Antibody Fv variants against an AbrB family regulator

The target is an AbrB family transcriptional regulator from Burkholderiales, possibly a single domain of it, and the starting design is an antibody Fv that sits across its helices, strands and loops. All structures and binding outcomes here are computed, so experiments might show something different.

Target sequence: MNSALKLEHRHAGRRIVIPPGGVQGLRPGDLGVCAIGGGAEGWAVVHVGPRGDVADLGGDLYFGTHEEALSFAKELIDLWQAQQPGPSPE

Starting design: VH: QVQLVQSGAEVKKPGASVKVSCKASGYSFDGLPMNWVRQAPRQGLEWMGMILPSFDITRYAQKFKDRVTMTRDTSTSTVYMELSSLRSEDTAVYYCARDELVDMIVIPGAYWGQGTLVTVSS VL: DIVMTQTPLSLSVTPGQPASISCRSSESAVDRYGNNQLYWYLHKPGQPPQLLIYLASNRASGVPDRFSGSGSGTDFTLKISRVEAEDVGVYYCMQVRETPFTFGGGTKVEIK

Computed backbone of the complex, before any changes:
């Protein structure tokens, strides 16, 4: 539904985007919630690396709804931040 | 430090079922896929399927689809793999293997349990 | 299903010498984003498998720099620049482009 579809979210300082034009609408550092087959085949969660390289979960693992994919993207951000060491001592 | 501890060895008769547990510690249990991989005697590694515990999403290899069930218990940080209608060729060591994040990339099978020997004796 | 074919079936290597293991997939291991979804694992005797290489060419944490992965598409290679006694075991490639994830048949590496 149009009123429920927010195309840009922030979670813990990181952008999560639902790009209408697919991965080309994403910037380095973004997570994307990308429709597959216009959403009929599911939703991919992707990450754009510092050099613009895009990665997902592999194995054609897609979510049934964009809300589910968005929730997973937030979990990935939280997991990544929990795994980061503190500022380098050197 | 991620640790995966599996349940102990089992001996089963053909036609029975086995349920192997894999308890996780040292990381967020719900965040990443848990895979199940087996190795029969003198054979290679064989992926059976995976579960994404946060969403109760499963994917099974077609070979096992009608005999395998993967479930989770978030309160104990445990996933389970149940294999039914056992045959002698199901004799194998069964491993759970959890994915890891590296630079926001999900990397399959970064941490492995110790393995669970299931013997199906005719 | 994507079939992964490893060669050779086994290697017997003099310590300090290089080793090279080939993995070929029956379909491209390149995903829709251009990533080579190919991984290498080492299964040492008495231990569970351990990840060596992710996305064809990246070393996993704690893996010595004598291990390197290369290749793209359907042809991939794992190289050990100088084999050590601790490198003994069976090496597996695995594709993760599509389910079911599939392993190669394995390459046993021994010290002679």
């Amino acid at each position: 539904m149009n009123s429920a579809l927010k195309l840009e979210h922030r979670h813990a300082g990181r952008r999560i985007v639902i790009p209408p034009g697919g991965v080309q609408g994403l910037r380095p550092g973004d997570l994307g919630v990308c429709a597959i087959g216009g959403g009929a085949e599911g939703w991919a969660v992707v990450h754009v690396g510092p050099r613009g390289d895009v990665a997902d979960l592999g194995g054609d693992l897609y979510f049934g709804t964009h809300e589910e994919a968005l929730s997973f993207a937030k979990e990935l951000i939280d997991l990544w931040q929990a795994q980061q060491p503190g500022p380098s001592p050197e | 430090q991620v640790q995966l501890v599996q349940s102990g060895a089992e001996v089963k008769k053909p036609g029975a079922s086995v349920k192997v547990s894999c308890k996780a510690s040292g990381y967020s249990f719900d965040g990443l896929p848990m895979n199940w991989v087996r190795q029969a005697p003198r054979q290679g590694l064989e992926w059976m399927g995976m579960i994404l515990p946060s969403f109760d999403i499963t994917r099974y290899a077609q070979k096992f689809k009608d005999r395998v069930t993967m479930t989770r218990d978030t309160s104990t940080s445990t996933v389970y793999m149940e294999l039914s209608s056992l045959r002698s060729e199901d004799t194998a060591v069964y491993y759970c293997a959890r994915d890891e994040l590296v630079d926001m990339i999900v990397i399959p099978g970064a941490y492995w349990g110790q393995g669970t020997l299931v013997t199906v004796s005719s | 299903d994507i079939v992964m074919t490893q060669t050779p079936l086994s290697l017997s290597v003099t310590p300090g010498q290089p080793a090279s293991i080939s993995c070929r997939s029956s379909e491209s291991a390149v995903d829709r984003y251009g990533n080579n979804q190919l991984y290498w694992y080492l299964h040492k005797p008495g231990q569970p498998p351990q990840l060596l290489i992710y996305l064809a060419s990246n070393r996993a944490s704690g893996v010595p720099d004598r291990f390197s992965g290369s290749g793209s598409g359907t042809d991939f290679t794992l190289k050990i620049s100088r084999v050590e006694a601790e490198d003994v075991g069976v090496y597996y490639c695995m594709q993760v482009r599509e389910t079911p994830f599939t392993f190669g048949g394995g390459t046993k590496v021994e010290i002679k």

HC and LC mark the binder's heavy and light chains, each numbered sequentially rather than by an antibody scheme. CDR-H3 lies against helical target residues including Leu76, Leu79 and Trp80, while CDR-H2 covers Leu61, Phe63 and Phe72. CDR-L1 reaches the target's strands, and CDR-L3 follows its loop around Gly59. Each round tests one substitution against the parent sequence, the best design so far.

What does HC L101I do in CDR-H3?

Result: Predicted binding is about the same, and the parent sequence stays. Isoleucine keeps leucine's contacts with target Leu76, Leu79 and Trp80, though a backbone hydrogen bond to Gln83 disappears. This nonpolar patch seems to accept either aliphatic shape.

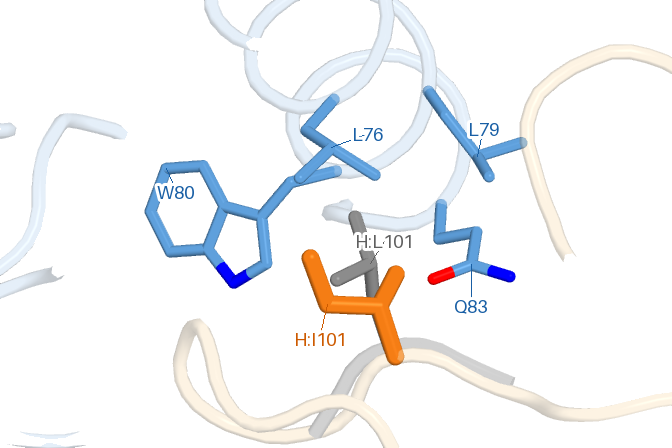
HC L101I is shown with target Leu76, Leu79, Trp80 and Gln83, with the old side chain gray, the new one orange and target residues blue. These views use one predicted model apiece and draw its polar contacts as dashes; the text follows the consensus of the predictions, so the two can differ.

How does HC M104R fare in the same loop?

Result: It ranks worse. Methionine lies among target Leu31, His47, Leu76, Ile77 and Trp80, whereas the arginine variant cannot be placed reliably. A charged group is probably ill suited to these largely hydrophobic surroundings.

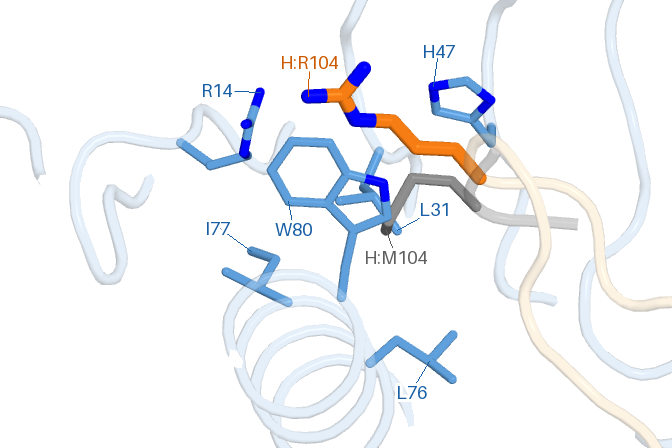
HC M104R is shown with target Arg14, Leu31, His47, Leu76, Ile77 and Trp80.

What happens with LC Y33A in CDR-L1?

Result: Predicted affinity falls sharply. Tyrosine rests against target Val23, Val46, Val54 and Asp56, and with alanine the binding geometry is uncertain. A methyl group is presumably too small to cover the valine cluster.

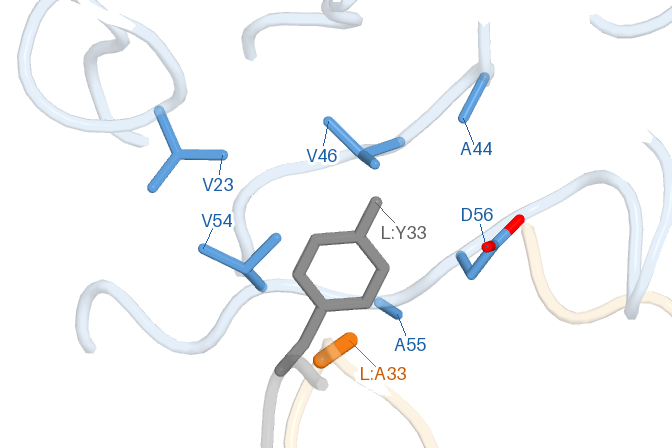
LC Y33A appears beside target Val23, Val46, Val54 and Asp56.

How does HC L101H compare with the parent sequence?

Result: It underperforms in silico. No dependable arrangement emerges to replace leucine's contacts with target Leu76, Leu79 and Trp80. Since isoleucine is tolerated, histidine's polarity or flat ring is the likely difficulty.

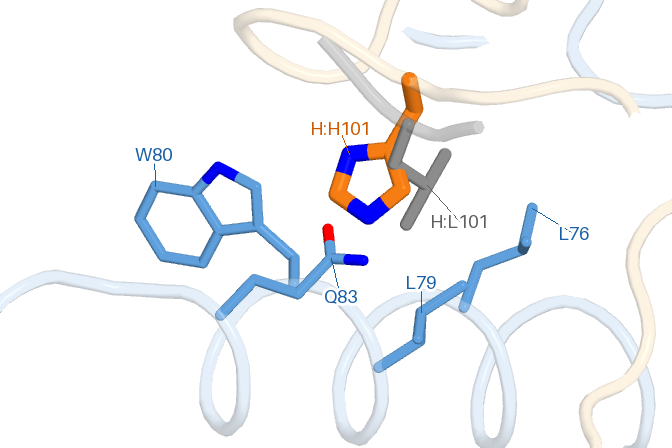
HC L101H is drawn with target Leu76, Leu79, Trp80 and Gln83.

What follows from LC R32S in CDR-L1?

Result: Predicted binding is weaker. Arginine only grazes target Ile36 and Tyr62, and serine makes no lasting contact. Among the shifts elsewhere, LC Thr99 gains hydrogen bonds to target Asp60, while LC Val96 loses its backbone bond to target Gly59. The arginine may matter more than its light contact suggests, but these mixed changes give no clear cause.

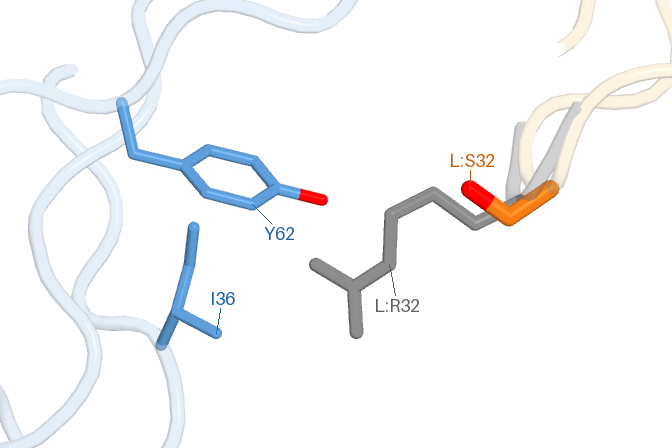
LC R32S is shown near target Ile36 and Tyr62.

What is the effect of LC Y33K?

Result: The variant ranks far worse. Its position on the target is unresolved, so lysine's contacts are unknown. A flexible, charged chain is probably a poor replacement for a ring over target Val23, Val46 and Val54, even with the acidic Asp56 nearby.

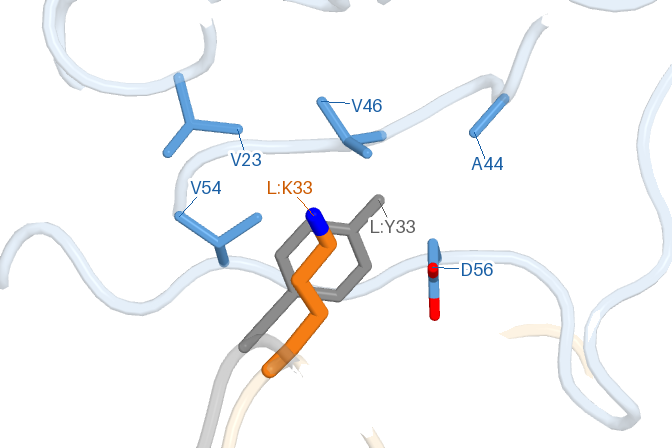
LC Y33K is drawn with target Val23, Val46, Val54 and Asp56.

Where does LC R32V rank?

Result: It ranks far worse than the parent sequence. Arginine's reach toward target Ile36 and Tyr62 is exchanged for a short, branched side chain, and the modelled complex becomes unreliable. Valine costs more than serine, perhaps because branching beside the backbone also disturbs the loop.

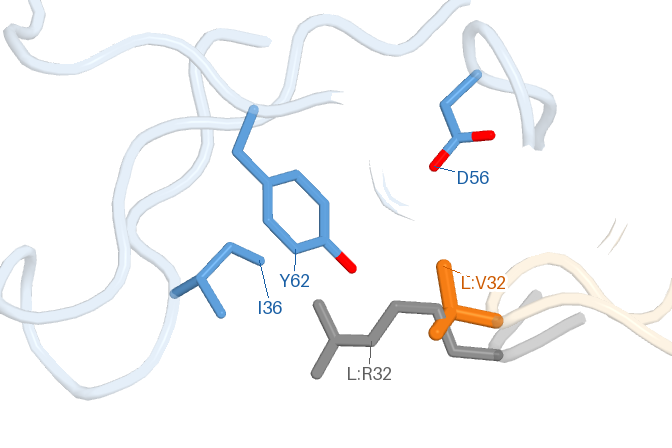
LC R32V is laid onto the parent's pose, with target Ile36, Asp56 and Tyr62.

What does HC P33F do in CDR-H1?

Result: Predicted binding is stronger, and this variant becomes the parent sequence. Proline has no consistent contact, whereas phenylalanine reaches target Gly58 and Leu61, plausibly burying more of that loop. Other changes include a new salt bridge from HC Arg59 to target Asp60 and the loss of HC Met104's contacts with target Leu31 and Leu76, so the ring's own contacts may not be the whole explanation.

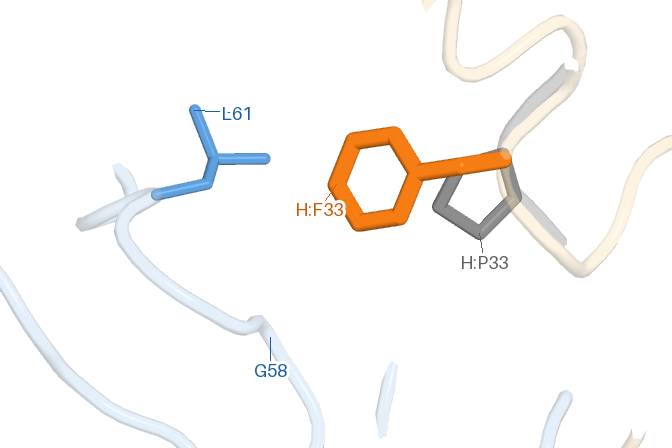
HC P33F appears with target Gly58 and Leu61.

How does HC M104Q fare on this parent sequence?

Result: Predicted affinity falls steeply. Methionine here meets target Arg14, His47, Ile77 and Trp80, while the glutamine variant has no trustworthy placement. Glutamine is similar in length but polar, which, together with the arginine result, suggests a need for hydrophobic character.

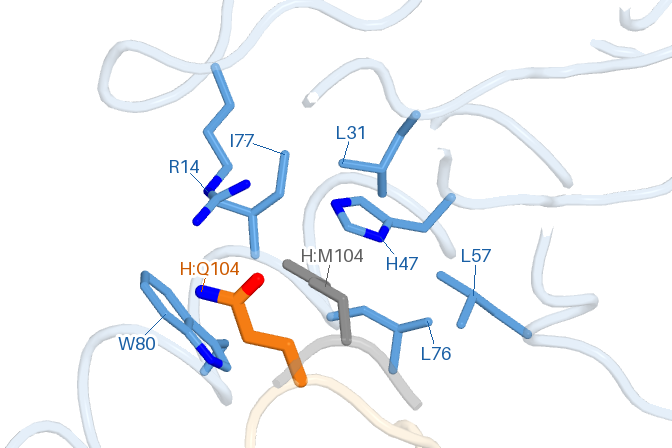
HC M104Q is laid onto the parent's pose, among target Arg14, His47, Ile77 and Trp80.

What comes of HC V106I in CDR-H3?

Result: The ranking is essentially unchanged, so valine stays. Both side chains lean against target Leu57, and the extra carbon finds no new partner.

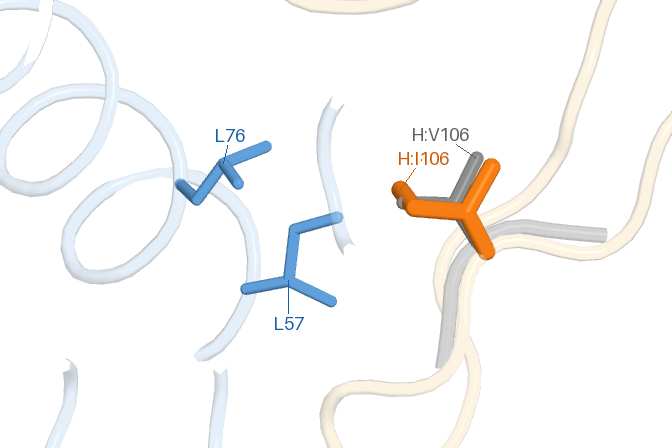
HC V106I is shown with target Leu57 and Leu76.

What happens with LC Y33F?

Result: It underperforms in silico. Phenylalanine still contacts target Val23, Val46, Val54 and Asp56, although HC Phe55 loses touch with target Glu68. The penalty is milder than for alanine or lysine, suggesting that the ring does much of the work. The local contacts do not explain why the hydroxyl helps.

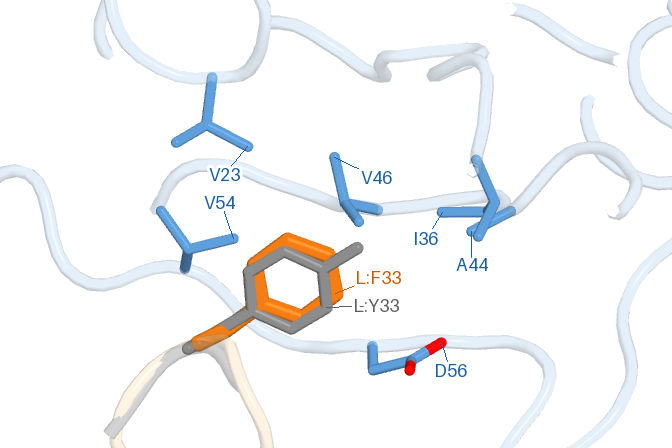
LC Y33F appears among target Val23, Val46, Val54 and Asp56.

How does HC F55V in CDR-H2 affect the design?

Result: Predicted binding is weaker. Phenylalanine lies along target Glu68, Ser71, Phe72 and Glu75, while valine holds no stable contact, apparently being too short to reach the helix. The salt bridge between HC Arg59 and target Asp60 also disappears.

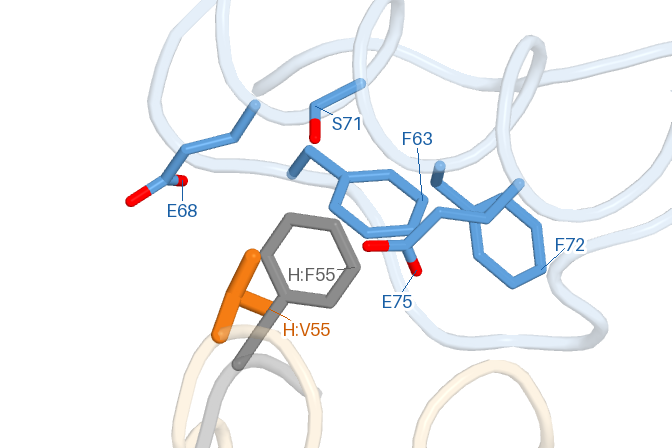
HC F55V is drawn with target Phe63, Glu68, Ser71, Phe72 and Glu75.

What does a round with LC R32H show?

Result: Predicted affinity falls a long way. In this parent sequence, arginine contacts target Ile36 and hydrogen-bonds to Tyr62, and histidine does neither. Serine, valine and histidine all lack arginine's long, charged reach, which may be their shared weakness.

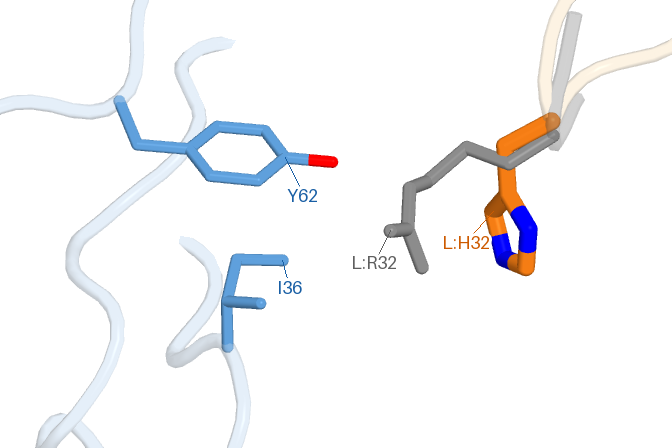
LC R32H is shown beside target Ile36 and Tyr62.

What is the effect of HC G31P in CDR-H1?

Result: It outperforms the parent sequence in silico and is carried forward. Glycine only skims target Phe72, Glu75 and Leu76, whereas proline settles against all of them and Leu79. Its ring supplies nonpolar surface for the helix and may also stiffen the binder's loop.

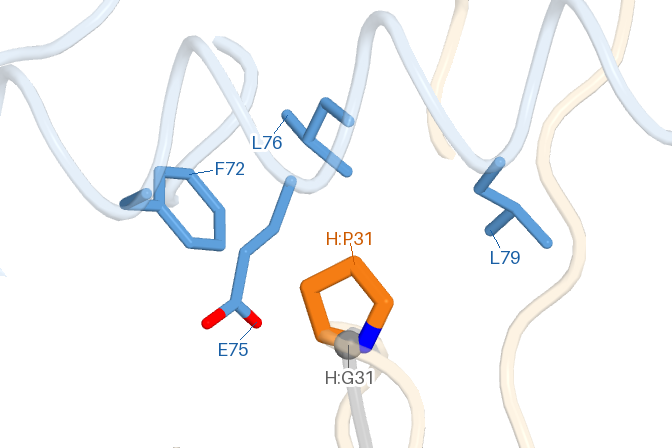
HC G31P appears with target Phe72, Glu75, Leu76 and Leu79.

How does LC E98H fare in CDR-L3?

Result: Predicted affinity holds about level, and glutamate is retained. Either residue makes only marginal contact with target Asp60, so any repulsion between the two acids seems to matter little in this parent sequence.

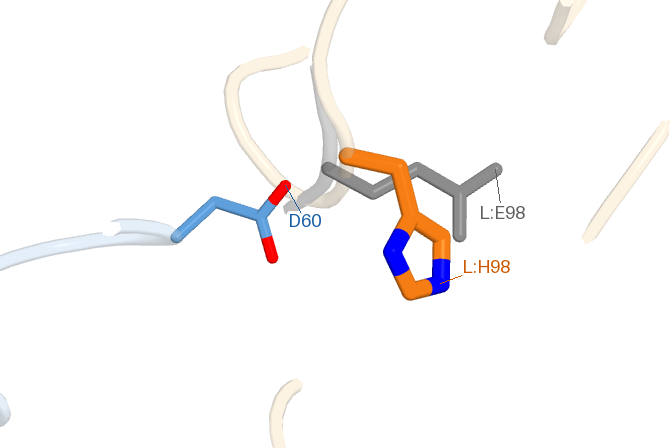
LC E98H is drawn near target Asp60.

What does HC D30P do in CDR-H1?

Result: Predicted affinity rises, and the substitution is kept. Aspartate has no persistent contact, while proline meets target Leu79. The added hydrophobic contact, perhaps with a more rigid loop, appears to outweigh a lost hydrogen bond between HC Ser54 and target Glu75.

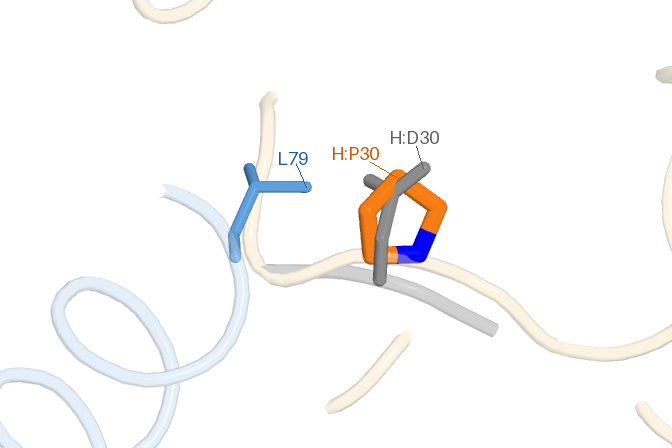
HC D30P is shown with target Leu79.

The best design of the series combines HC P33F, G31P and D30P with an unchanged light chain. It ranks far better than the start, and its interface is predicted with confidence.

Final design: VH: QVQLVQSGAEVKKPGASVKVSCKASGYSFPPLFMNWVRQAPRQGLEWMGMILPSFDITRYAQKFKDRVTMTRDTSTSTVYMELSSLRSEDTAVYYCARDELVDMIVIPGAYWGQGTLVTVSS VL: DIVMTQTPLSLSVTPGQPASISCRSSESAVDRYGNNQLYWYLHKPGQPPQLLIYLASNRASGVPDRFSGSGSGTDFTLKISRVEAEDVGVYYCMQVRETPFTFGGGTKVEIK

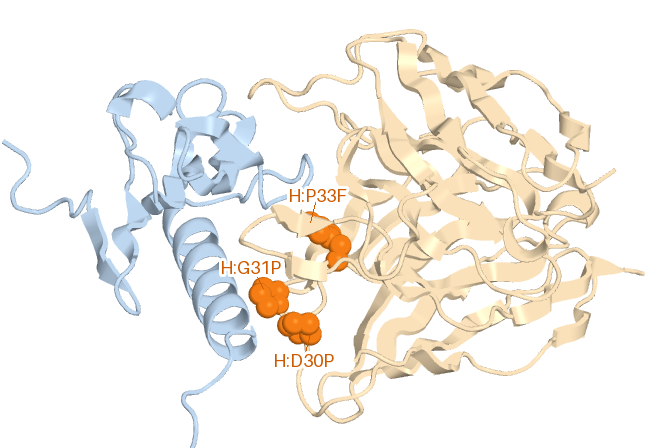
The whole final complex is shown with the target pale blue, the binder pale orange and side chains that differ from the start as orange spheres.

What does this target want from a binder?

The predictions favor nonpolar coverage of the target's helical face around Phe72, Leu76, Leu79 and Trp80. That means prolines at HC 30 and 31, an aromatic ring at HC 55, leucine or isoleucine at HC 101, and methionine at HC 104. Against the target loop containing Leu57 and Leu61, they favor phenylalanine at HC 33 and accept valine or isoleucine at HC 106. On the strand side, they prefer LC Tyr33 over the target's valines and LC Arg32 reaching target Ile36.

They disfavor polar or charged replacements at HC 101 and 104, removing the ring at HC 55 or LC 33, dropping the hydroxyl of LC Tyr33, and shortening LC Arg32, however slight its contact looks.